We start with a 126-residue nanobody sitting against a helix and the neighbouring loops of its target, glucan endo-1,3-beta-glucosidase 12 from Acorus, or possibly one domain of that protein.

Here is the target: MEHHGAMVLVMFTLLCISINLNNCYADGQWCISNPNASDDVLQKGIDWACGVGGADCSAIQPNQPCYEPNTVADHASYAFNSYWQKNKKQGATCDFSGAAQQVSNDPSHGDCKFQSDP

And here is the starting binder: QVQLQESGGGLVQAGGSLRLSCAASGNLSSLDVVGWYRQAPGKERELVASILGVNVTSYADSVKGRFTISRDNAKNTVYLQMNSLKPEDTAVYYCAAIRLSGIFGIKLGESDFEYWGQGTQVTVSS

A model of the two together, with the target as the first chain:
Amino acid sequence: MEHHGAMVLVMFTLLCISINLNNCYADGQWCISNPNASDDVLQKGIDWACGVGGADCSAIQPNQPCYEPNTVADHASYAFNSYWQKNKKQGATCDFSGAAQQVSNDPSHGDCKFQSDP
Amino acid sequence: QVQLQESGGGLVQAGGSLRLSCAASGNLSSLDVVGWYRQAPGKERELVASILGVNVTSYADSVKGRFTISRDNAKNTVYLQMNSLKPEDTAVYYCAAIRLSGIFGIKLGESDFEYWGQGTQVTVSS
């Protein structure tokens, strides 16, 4: 088992590196608001992302699935993720001037679904 | 009061490159968003690229991979690097900017921009 375990470990490690499947090391698939970010910075990010930033923010409007909880932080999380998923192949980062963070746990809740891997 | 002035336009052959500059007369760092718009003859003005802060960017599909917006607050200037130019890129290019309030959400669009440059002509010959 000692030699088989070492060979399997090496093969597994090389396979992950060779394939470059970030799911072996991929921790974040969503871009959400940072808990440290002020509402002012988050709201500026929402306004930009939902407008000229090109994200679809229809789901965070009143009576839509992602409106509740009605907080700037929760709305920013949706807007940031919508922007990032749409643009990450073009080099967009999950940053928003430090107001965003990448997470690996699905932030979806209730009827509010966050897109991943578009 | 901020005044914006574009420069760097001109005539270029298809496949070529130009870099547009948008110089601000005021403190550019106080402006949250800078955008580049263009208007071709007989067409509506369209957003080409925008930048929030110093590194959050968005591009029109027609220019993705060819154009890069950047912001240098120390030089009080925003740039649009335009590579692999096509005749369809021929237009007057305008820079525009706004300081966002951060109090109430809006869907930021063209009519919300407070400051506009006079435009610079870019002509791409075949």
């Amino acid at each position: 088992m000692e030699h088989h375990g070492a060979m399997v470990l090496v093969m597994f490690t090389l396979l992950c590196i060779s394939i470059n499947l970030n799911n072996c090391y991929a921790d974040g698939q969503w871009c959400i608001s940072n808990p440290n970010a002020s509402d002012d910075v988050l709201q500026k990010g929402i306004d930009w992302a939902c407008g000229v930033g090109g994200a679809d923010c229809s789901a965070i409007q009143p009576n839509q699935p992602c409106y509740e909880p009605n907080t700037v932080a929760d709305h920013a999380s949706y807007a940031f993720n919508s922007y990032w998923q749409k643009n990450k192949k073009q080099g967009a980062t999950c940053d928003f001037s430090g107001a965003a963070q990448q997470v690996s746990n699905d932030p979806s809740h209730g009827d509010c679904k966050f897109q991943s891997d578009p | 009061q901020v005044q914006l002035q574009e420069s760097g336009g001109g005539l270029v052959q298809a496949g070529g490159s130009l870099r547009l500059s948008c110089a601000a007369s005021g403190n550019l760092s106080s402006l949250d968003v800078v955008g580049w718009y263009r208007q071709a003859p007989g067409k509506e003005r369209e957003l080409v690229a925008s930048i929030l802060g110093v590194n959050v960017t968005s591009y029109a599909d027609s220019v993705k991979g060819r154009f890069t917006i950047s912001r240098d607050n120390a030089k009080n200037t925003v740039y649009l690097q335009m590579n692999s130019l096509k005749p369809e890129d021929t237009a007057v290019y305008y820079c525009a900017a706004i300081r966002l309030s951060g109090i109430f959400g809006i869907k930021l669009g063209e009519s919300d921009f407070e400051y506009w440059g006079q435009g610079t002509q870019v002509t791409v010959s075949s």

Every structure and binding effect I describe is inferred by computation, and none has been observed experimentally. Numbering runs sequentially along each chain, without antibody conventions.

The binder's CDR2 gathers around the target's Trp48, with Ser50 hydrogen-bonding to it and Leu52, Val56 and Ser58 resting against it. Nearby, binder Asn55 hydrogen-bonds to target Asp95. From CDR1, Asp32 forms a salt bridge with target Lys44. In CDR3, Leu108 pairs its backbone with target Asp47 and Val52, while Phe113 leans on Val52. At each step, a script mutates the parent sequence, meaning the best design so far.

Our first step, p.Val56Pro with p.Ile106Leu, is likely beneficial for binding. Pro56 keeps valine's place against the target's aromatic Trp48, Tyr83 and Phe96, while Leu106 loses a faint touch on target Asp47. Binder Asn55 gains hydrogen bonds to the backbone of target Phe96 and Ser97, though a few contacts elsewhere lapse. Proline may stiffen CDR2 in a useful shape, but we cannot separate the two mutations. Both enter the parent sequence.

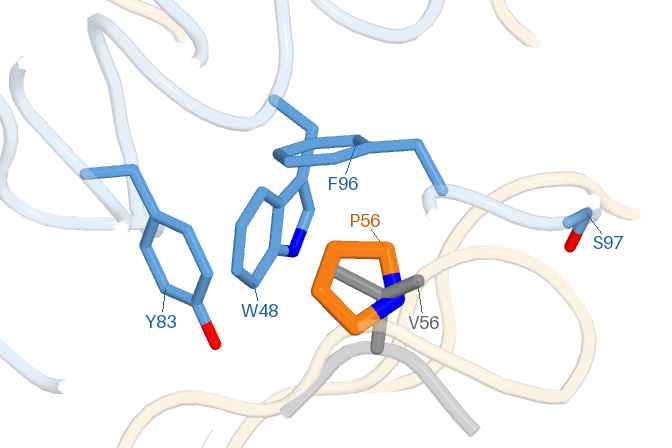
Here p.Val56Pro is shown with the old side chain gray, the new one orange, and target Trp48, Tyr83, Phe96 and Ser97 blue. Only one of the repeated predictions is pictured each time, with dashes for its possible hydrogen bonds; the text follows the consensus of the predictions, so the two can differ.

Introducing p.Asn55Leu, p.Leu108Phe and p.Gly109Asp sharply lowers predicted affinity, leaving no reliable pose. Leucine cannot make Asn55's side-chain hydrogen bonds to the target's Asp95 loop. In CDR3, phenylalanine adds bulk beside target Val52, and aspartate adds negative charge next door. Any of these could be responsible, and the parent sequence stands.

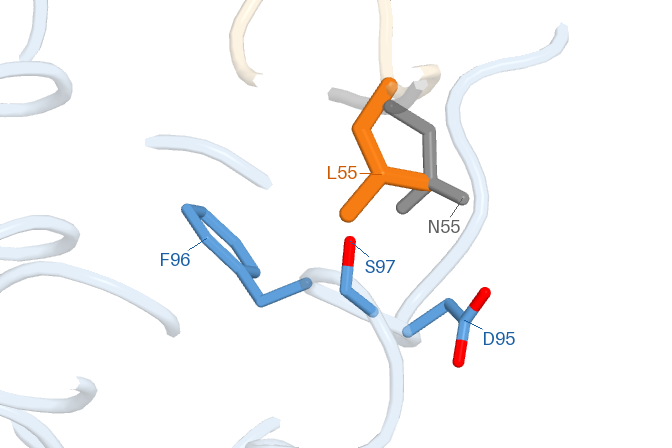
The variant's p.Asn55Leu is laid onto the earlier pose, beside target Asp95, Phe96 and Ser97.

If you make p.Phe113Tyr, predicted binding goes down. Phenylalanine packs against target Val52, whereas tyrosine only grazes it, and binder Leu108 loses both its packing and its backbone bond there. The added hydroxyl probably suits this nonpolar spot poorly, so we keep Phe113.

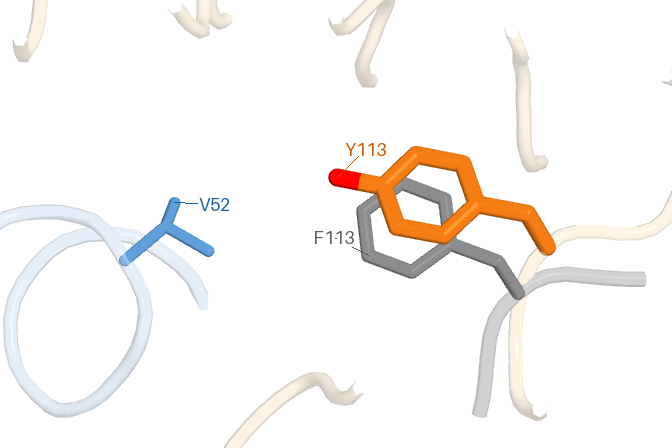
This is p.Phe113Tyr next to target Val52.

With p.Gly109Lys, modelled binding improves. Lysine, like glycine, only brushes target Val52, and the gains appear in its neighbours. Binder Lys107 packs on target Cys50 again, and Leu108 recovers its backbone bond to Asp47. Replacing a flexible glycine may help settle the loop, although the contacts give lysine itself no clear role. We carry it forward.

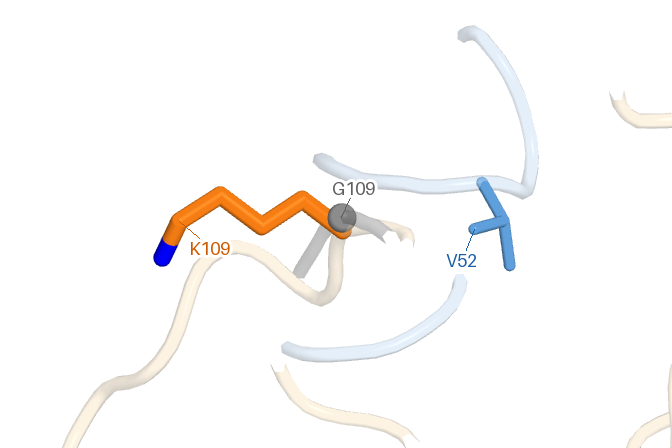
Here we see p.Gly109Lys with target Val52.

The combination of p.Ser50Thr, p.Pro56Ser and p.Ser101Pro is likely neutral. Thr50 keeps the hydrogen bond to target Trp48 and adds packing on Trp48 and Val52. Ser56 gives up packing on Tyr83 and Phe96 but bonds to the Phe96 backbone, while binder Asn55 loses its bonds to that stretch. Pro101 drops a marginal contact with target Asp40. Gains and losses may cancel, and the parent sequence stays.

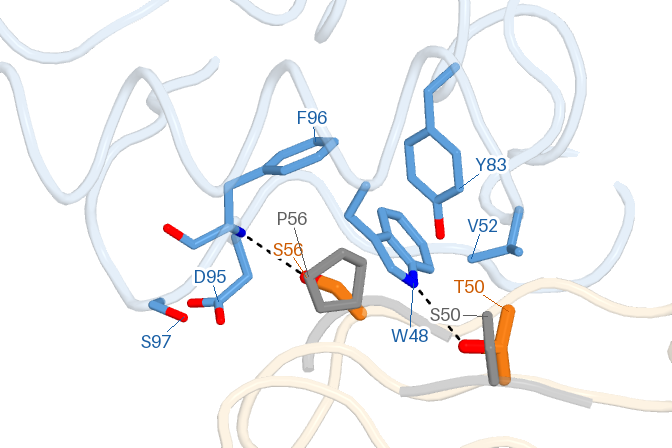
Mutations p.Pro56Ser and p.Ser50Thr appear among target Trp48, Val52, Tyr83 and Phe96.

Introducing p.Ser58Ala leaves predicted affinity about where it is. Alanine loses serine's hydrogen bond to the backbone of target Val52 but still nestles against Trp48 and Gly53. That suggests a compact fit matters more here than the hydroxyl. With nothing gained, Ser58 remains.

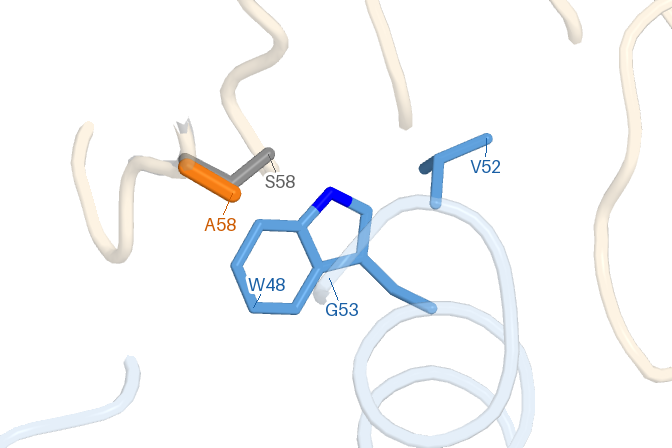
This view shows p.Ser58Ala with target Trp48, Val52 and Gly53.

Make p.Lys109Phe, and computed binding goes down. The ring finds no lasting contact where lysine skims target Val52, and packing on target Asp47 shifts from binder Leu106 to Phe104. So merely replacing glycine is not enough. This position may be exposed and better suited to lysine, which we keep.

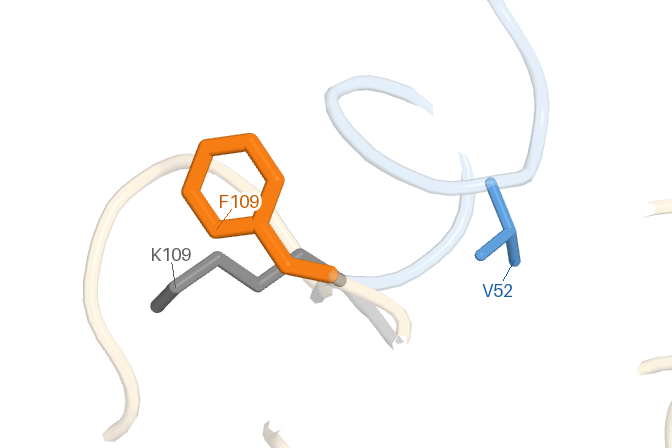
Here is p.Lys109Phe near target Val52.

With p.Ser50Gly, p.Leu52Glu and p.Leu100His, predicted binding weakens drastically, and no dependable complex emerges. Glycine removes the hydroxyl that bonds to target Trp48, and glutamate puts a charge where leucine covers that ring. Histidine replaces the leucine lying along target Lys44. Disturbing the surroundings of Trp48 is a plausible cause, though unproven, and we discard all three.

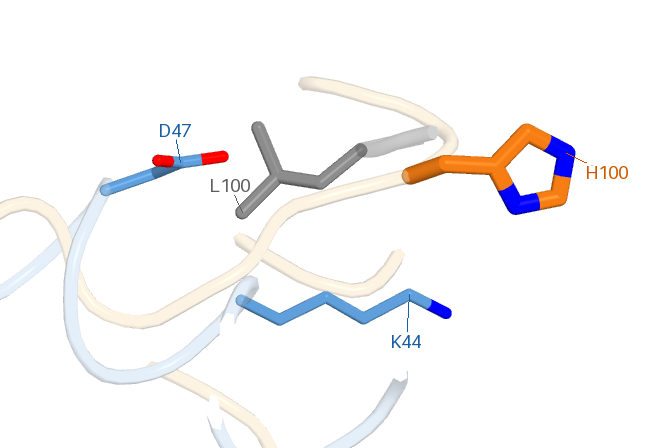
The variant's p.Leu100His is placed on the earlier pose, with target Lys44 and Asp47.

Next, p.Ser50Gln, p.Ile51Thr and p.Leu52Phe together are likely very detrimental to binding, with the placement left uncertain. In the parent sequence, positions 50 and 52 engage target Trp48 directly, and Ile51 hardly reaches it. Glutamine and phenylalanine may crowd the tryptophan, while threonine could weaken the binder's own packing. None is retained.

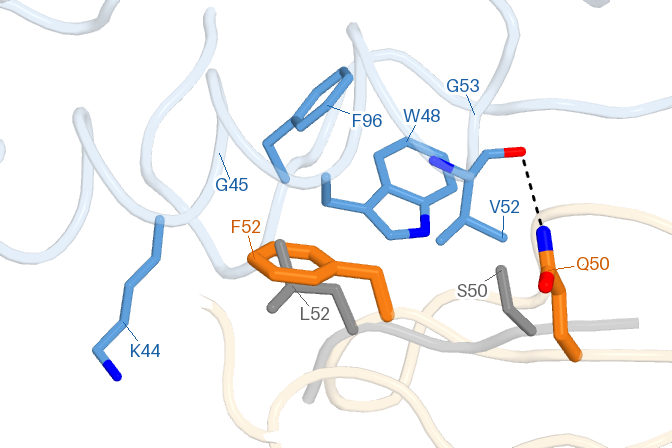
Mutations p.Leu52Phe and p.Ser50Gln are drawn with target Lys44, Trp48, Val52 and Phe96.

Introducing p.Gly105Gln and p.Leu108Pro roughly preserves predicted affinity. Gln105 makes only glancing contacts with target Gln43, Asp47 and Gln61. Pro108, which has no backbone amide hydrogen, loses the bonds to target Asp47 and Val52 and packs on Asp47 instead. The contacts do not really explain why this costs so little. The parent sequence is unchanged.

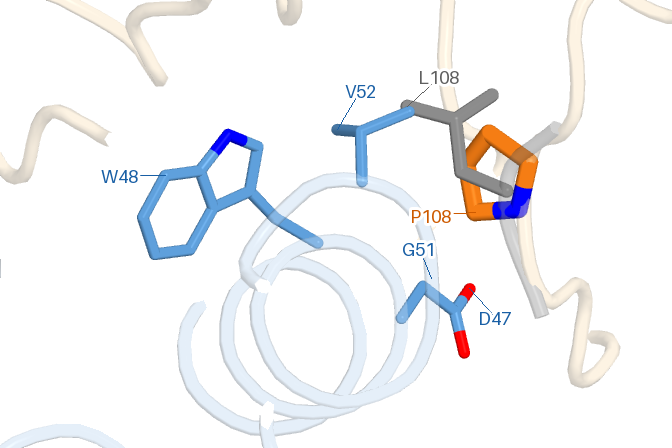
We see p.Leu108Pro beside target Asp47, Trp48, Gly51 and Val52.

If you make p.Gly105Arg, p.Lys107Thr and p.Leu108Val, predicted binding goes up. Where glycine scarcely reaches target Gln43, Arg105 lies against Gln43, Ile46 and His75 and hydrogen-bonds to His75. Thr107 maintains the contact with target Cys50. Val108 keeps the backbone pairing and now packs on Asp47 as well as Val52, while Leu106 loses its packing on Asp47. Arginine's long reach is an attractive explanation, but the credit belongs to the set, and all three join the parent sequence.

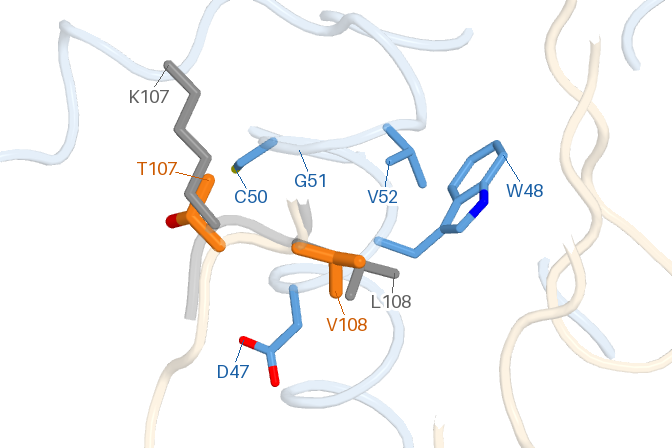
Here p.Leu108Val and p.Lys107Thr face target Asp47, Trp48, Cys50 and Val52.

With p.Phe104Trp and p.Phe113Trp, modelled binding weakens. Trp104 loses phenylalanine's light contact with target Gln43 and Asp47, and Trp113 barely reaches Val52. Binder Arg105 also slips off target Gln43 and Ile46. The larger rings may displace CDR3, which would echo tyrosine at 113, though either mutation could be at fault. Both phenylalanines stay.

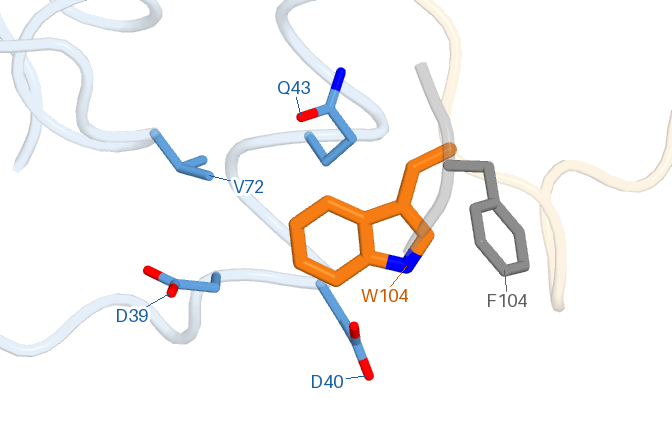
This is p.Phe104Trp, with target Asp39, Asp40, Gln43 and Val72.

Taken together, p.Pro56Lys, p.Ser58Thr and p.Leu100Lys are likely highly detrimental, and they yield no trustworthy pose. Lys56 brings a charge to the target's aromatic patch, and Thr58 adds a branch in the close quarters by Trp48 and Gly53. Lys100 would put a positive charge beside target Lys44. Each is a reasonable suspect, and we return to the parent sequence.

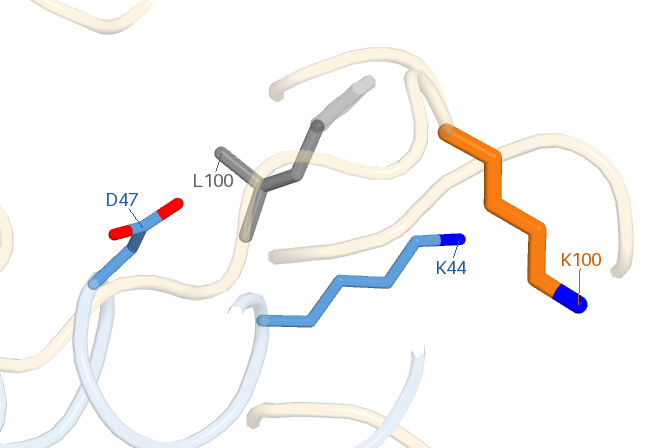
The variant's p.Leu100Lys is overlaid on the earlier pose, near target Lys44 and Asp47.

Introducing p.Leu106Ile, which restores the starting residue, keeps predicted affinity much the same. The backbone hydrogen bond to target Asp47 survives, and Ile106 and Leu100 add packing there, while binder Thr107 loses Cys50. It looks like an even trade, so Leu106 stays.

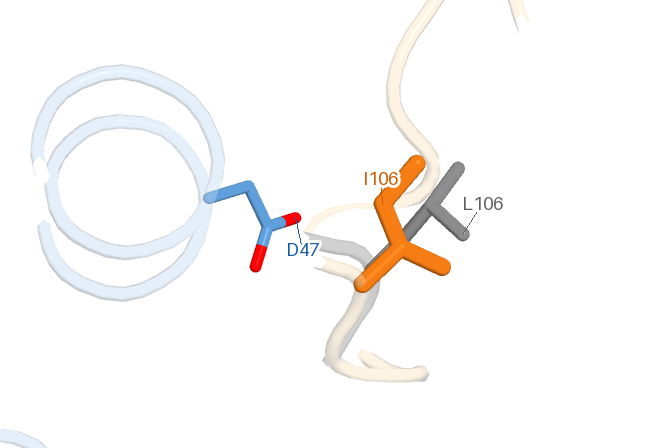
Here p.Leu106Ile sits beside target Asp47.

When you make p.Leu52Met, p.Leu106Arg and p.Val108Tyr, computed binding falls steeply, and the binder has no convincing placement. Methionine changes the shape presented to target Trp48, and arginine replaces a residue that bonds to Asp47 through its backbone. Tyrosine puts a large ring where valine fits against Asp47 and Val52. This step alone cannot assign the blame, and we keep none of them.

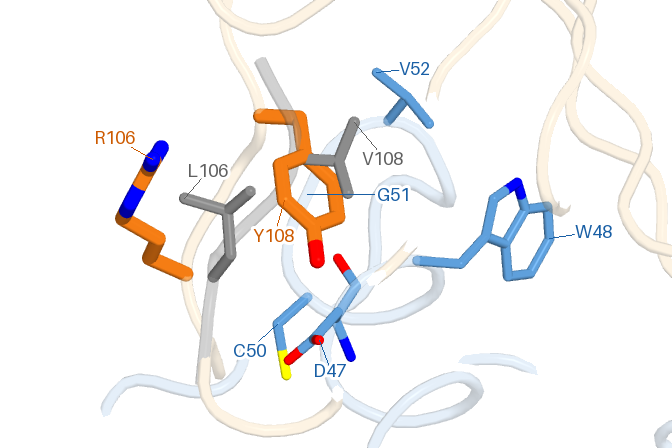
The variant's p.Val108Tyr and p.Leu106Arg are set onto the earlier pose, by target Asp47, Trp48, Cys50 and Val52.

With p.Leu52Ile alone, predicted binding weakens greatly. Isoleucine still packs on target Trp48, but binder Asn55 loses its packing on Asp95 and hydrogen bonds to Phe96 and Ser97. Moving the branch closer to the backbone may shift CDR2. A need for leucine's particular shape would also fit the earlier losses involving glutamate, phenylalanine and methionine here. Leu52 stays.

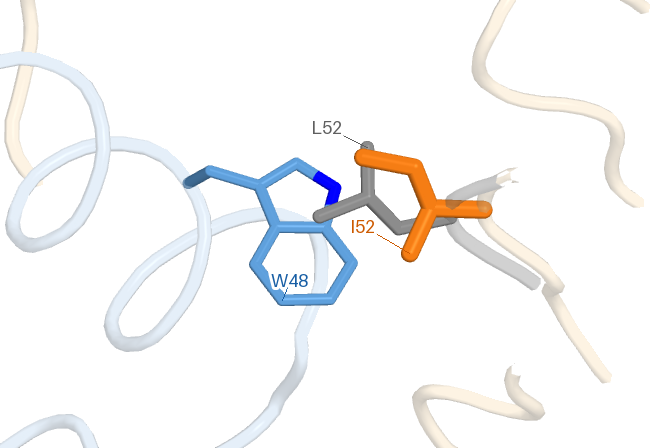
For p.Leu52Ile, the old binder is laid onto the new pose beside target Trp48.

The pair p.Phe104Tyr and p.Leu106Glu is likely neutral for binding. Tyr104, like phenylalanine, only skims target Gln43 and Asp47. Glu106 brings a like charge close to Asp47, yet its backbone hydrogen bond holds, which may be what matters. We leave the parent sequence alone.

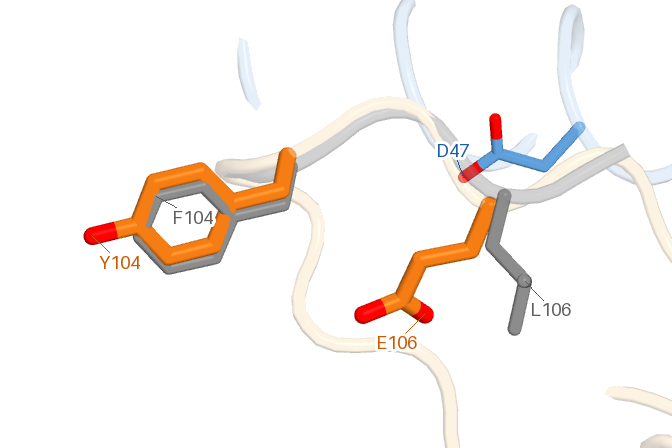
Mutations p.Leu106Glu and p.Phe104Tyr are shown with target Asp47.

Introducing p.Leu106Arg by itself leaves predicted affinity essentially unchanged, so it is not adopted. Arginine makes the same backbone bond to target Asp47 as leucine, with no salt bridge. Position 106 therefore seems indifferent to charge, and the earlier collapse involving this mutation more probably traces to binder Met52, Tyr108 or the combination.

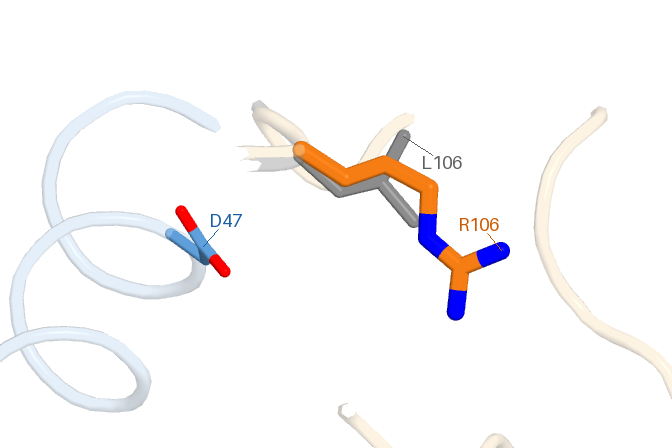
This view shows p.Leu106Arg next to target Asp47.

The best design overall, then, carries p.Val56Pro, p.Gly105Arg, p.Ile106Leu, p.Lys107Thr, p.Leu108Val and p.Gly109Lys. It is predicted to bind far better than the starting nanobody, with a confidently modelled interface.

Here is its sequence: QVQLQESGGGLVQAGGSLRLSCAASGNLSSLDVVGWYRQAPGKERELVASILGVNPTSYADSVKGRFTISRDNAKNTVYLQMNSLKPEDTAVYYCAAIRLSGIFRLTVKESDFEYWGQGTQVTVSS

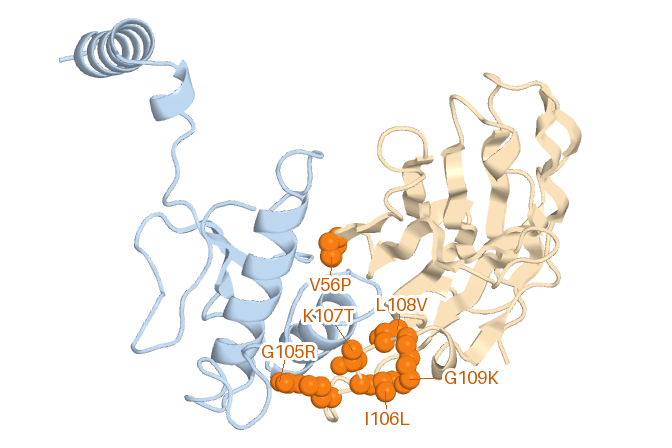
The whole final complex has the target pale blue, the binder pale orange, and side chains that differ from the start as orange spheres.

So what does this target want? Around its Trp48, the predictions favor a closely fitted CDR2, with a small hydroxyl residue at binder position 50, leucine specifically at 52, and serine or alanine at 58. They favor Pro56 against the aromatic patch, with Asn55 bonding to the loop from target Asp95 to Ser97. Binder Asp32 and Leu100 meet target Lys44 in both the starting and best designs, though neither is tested alone.

In CDR3, the predictions favor Arg105, Thr107 and Val108 as a set, reaching target His75, Cys50, Asp47 and Val52. They also favor lysine at 109 and phenylalanine at 113. Position 106 works through its backbone and tolerates varied side chains.

The predictions argue against replacing binder Leu52, even conservatively, against phenylalanine at 109, and against tyrosine at 113. With less certainty, because these changes come only in combinations, they also discourage tryptophan at 104 or 113, large rings at 108, losing Asn55, and adding bulk or charge around the target's Trp48.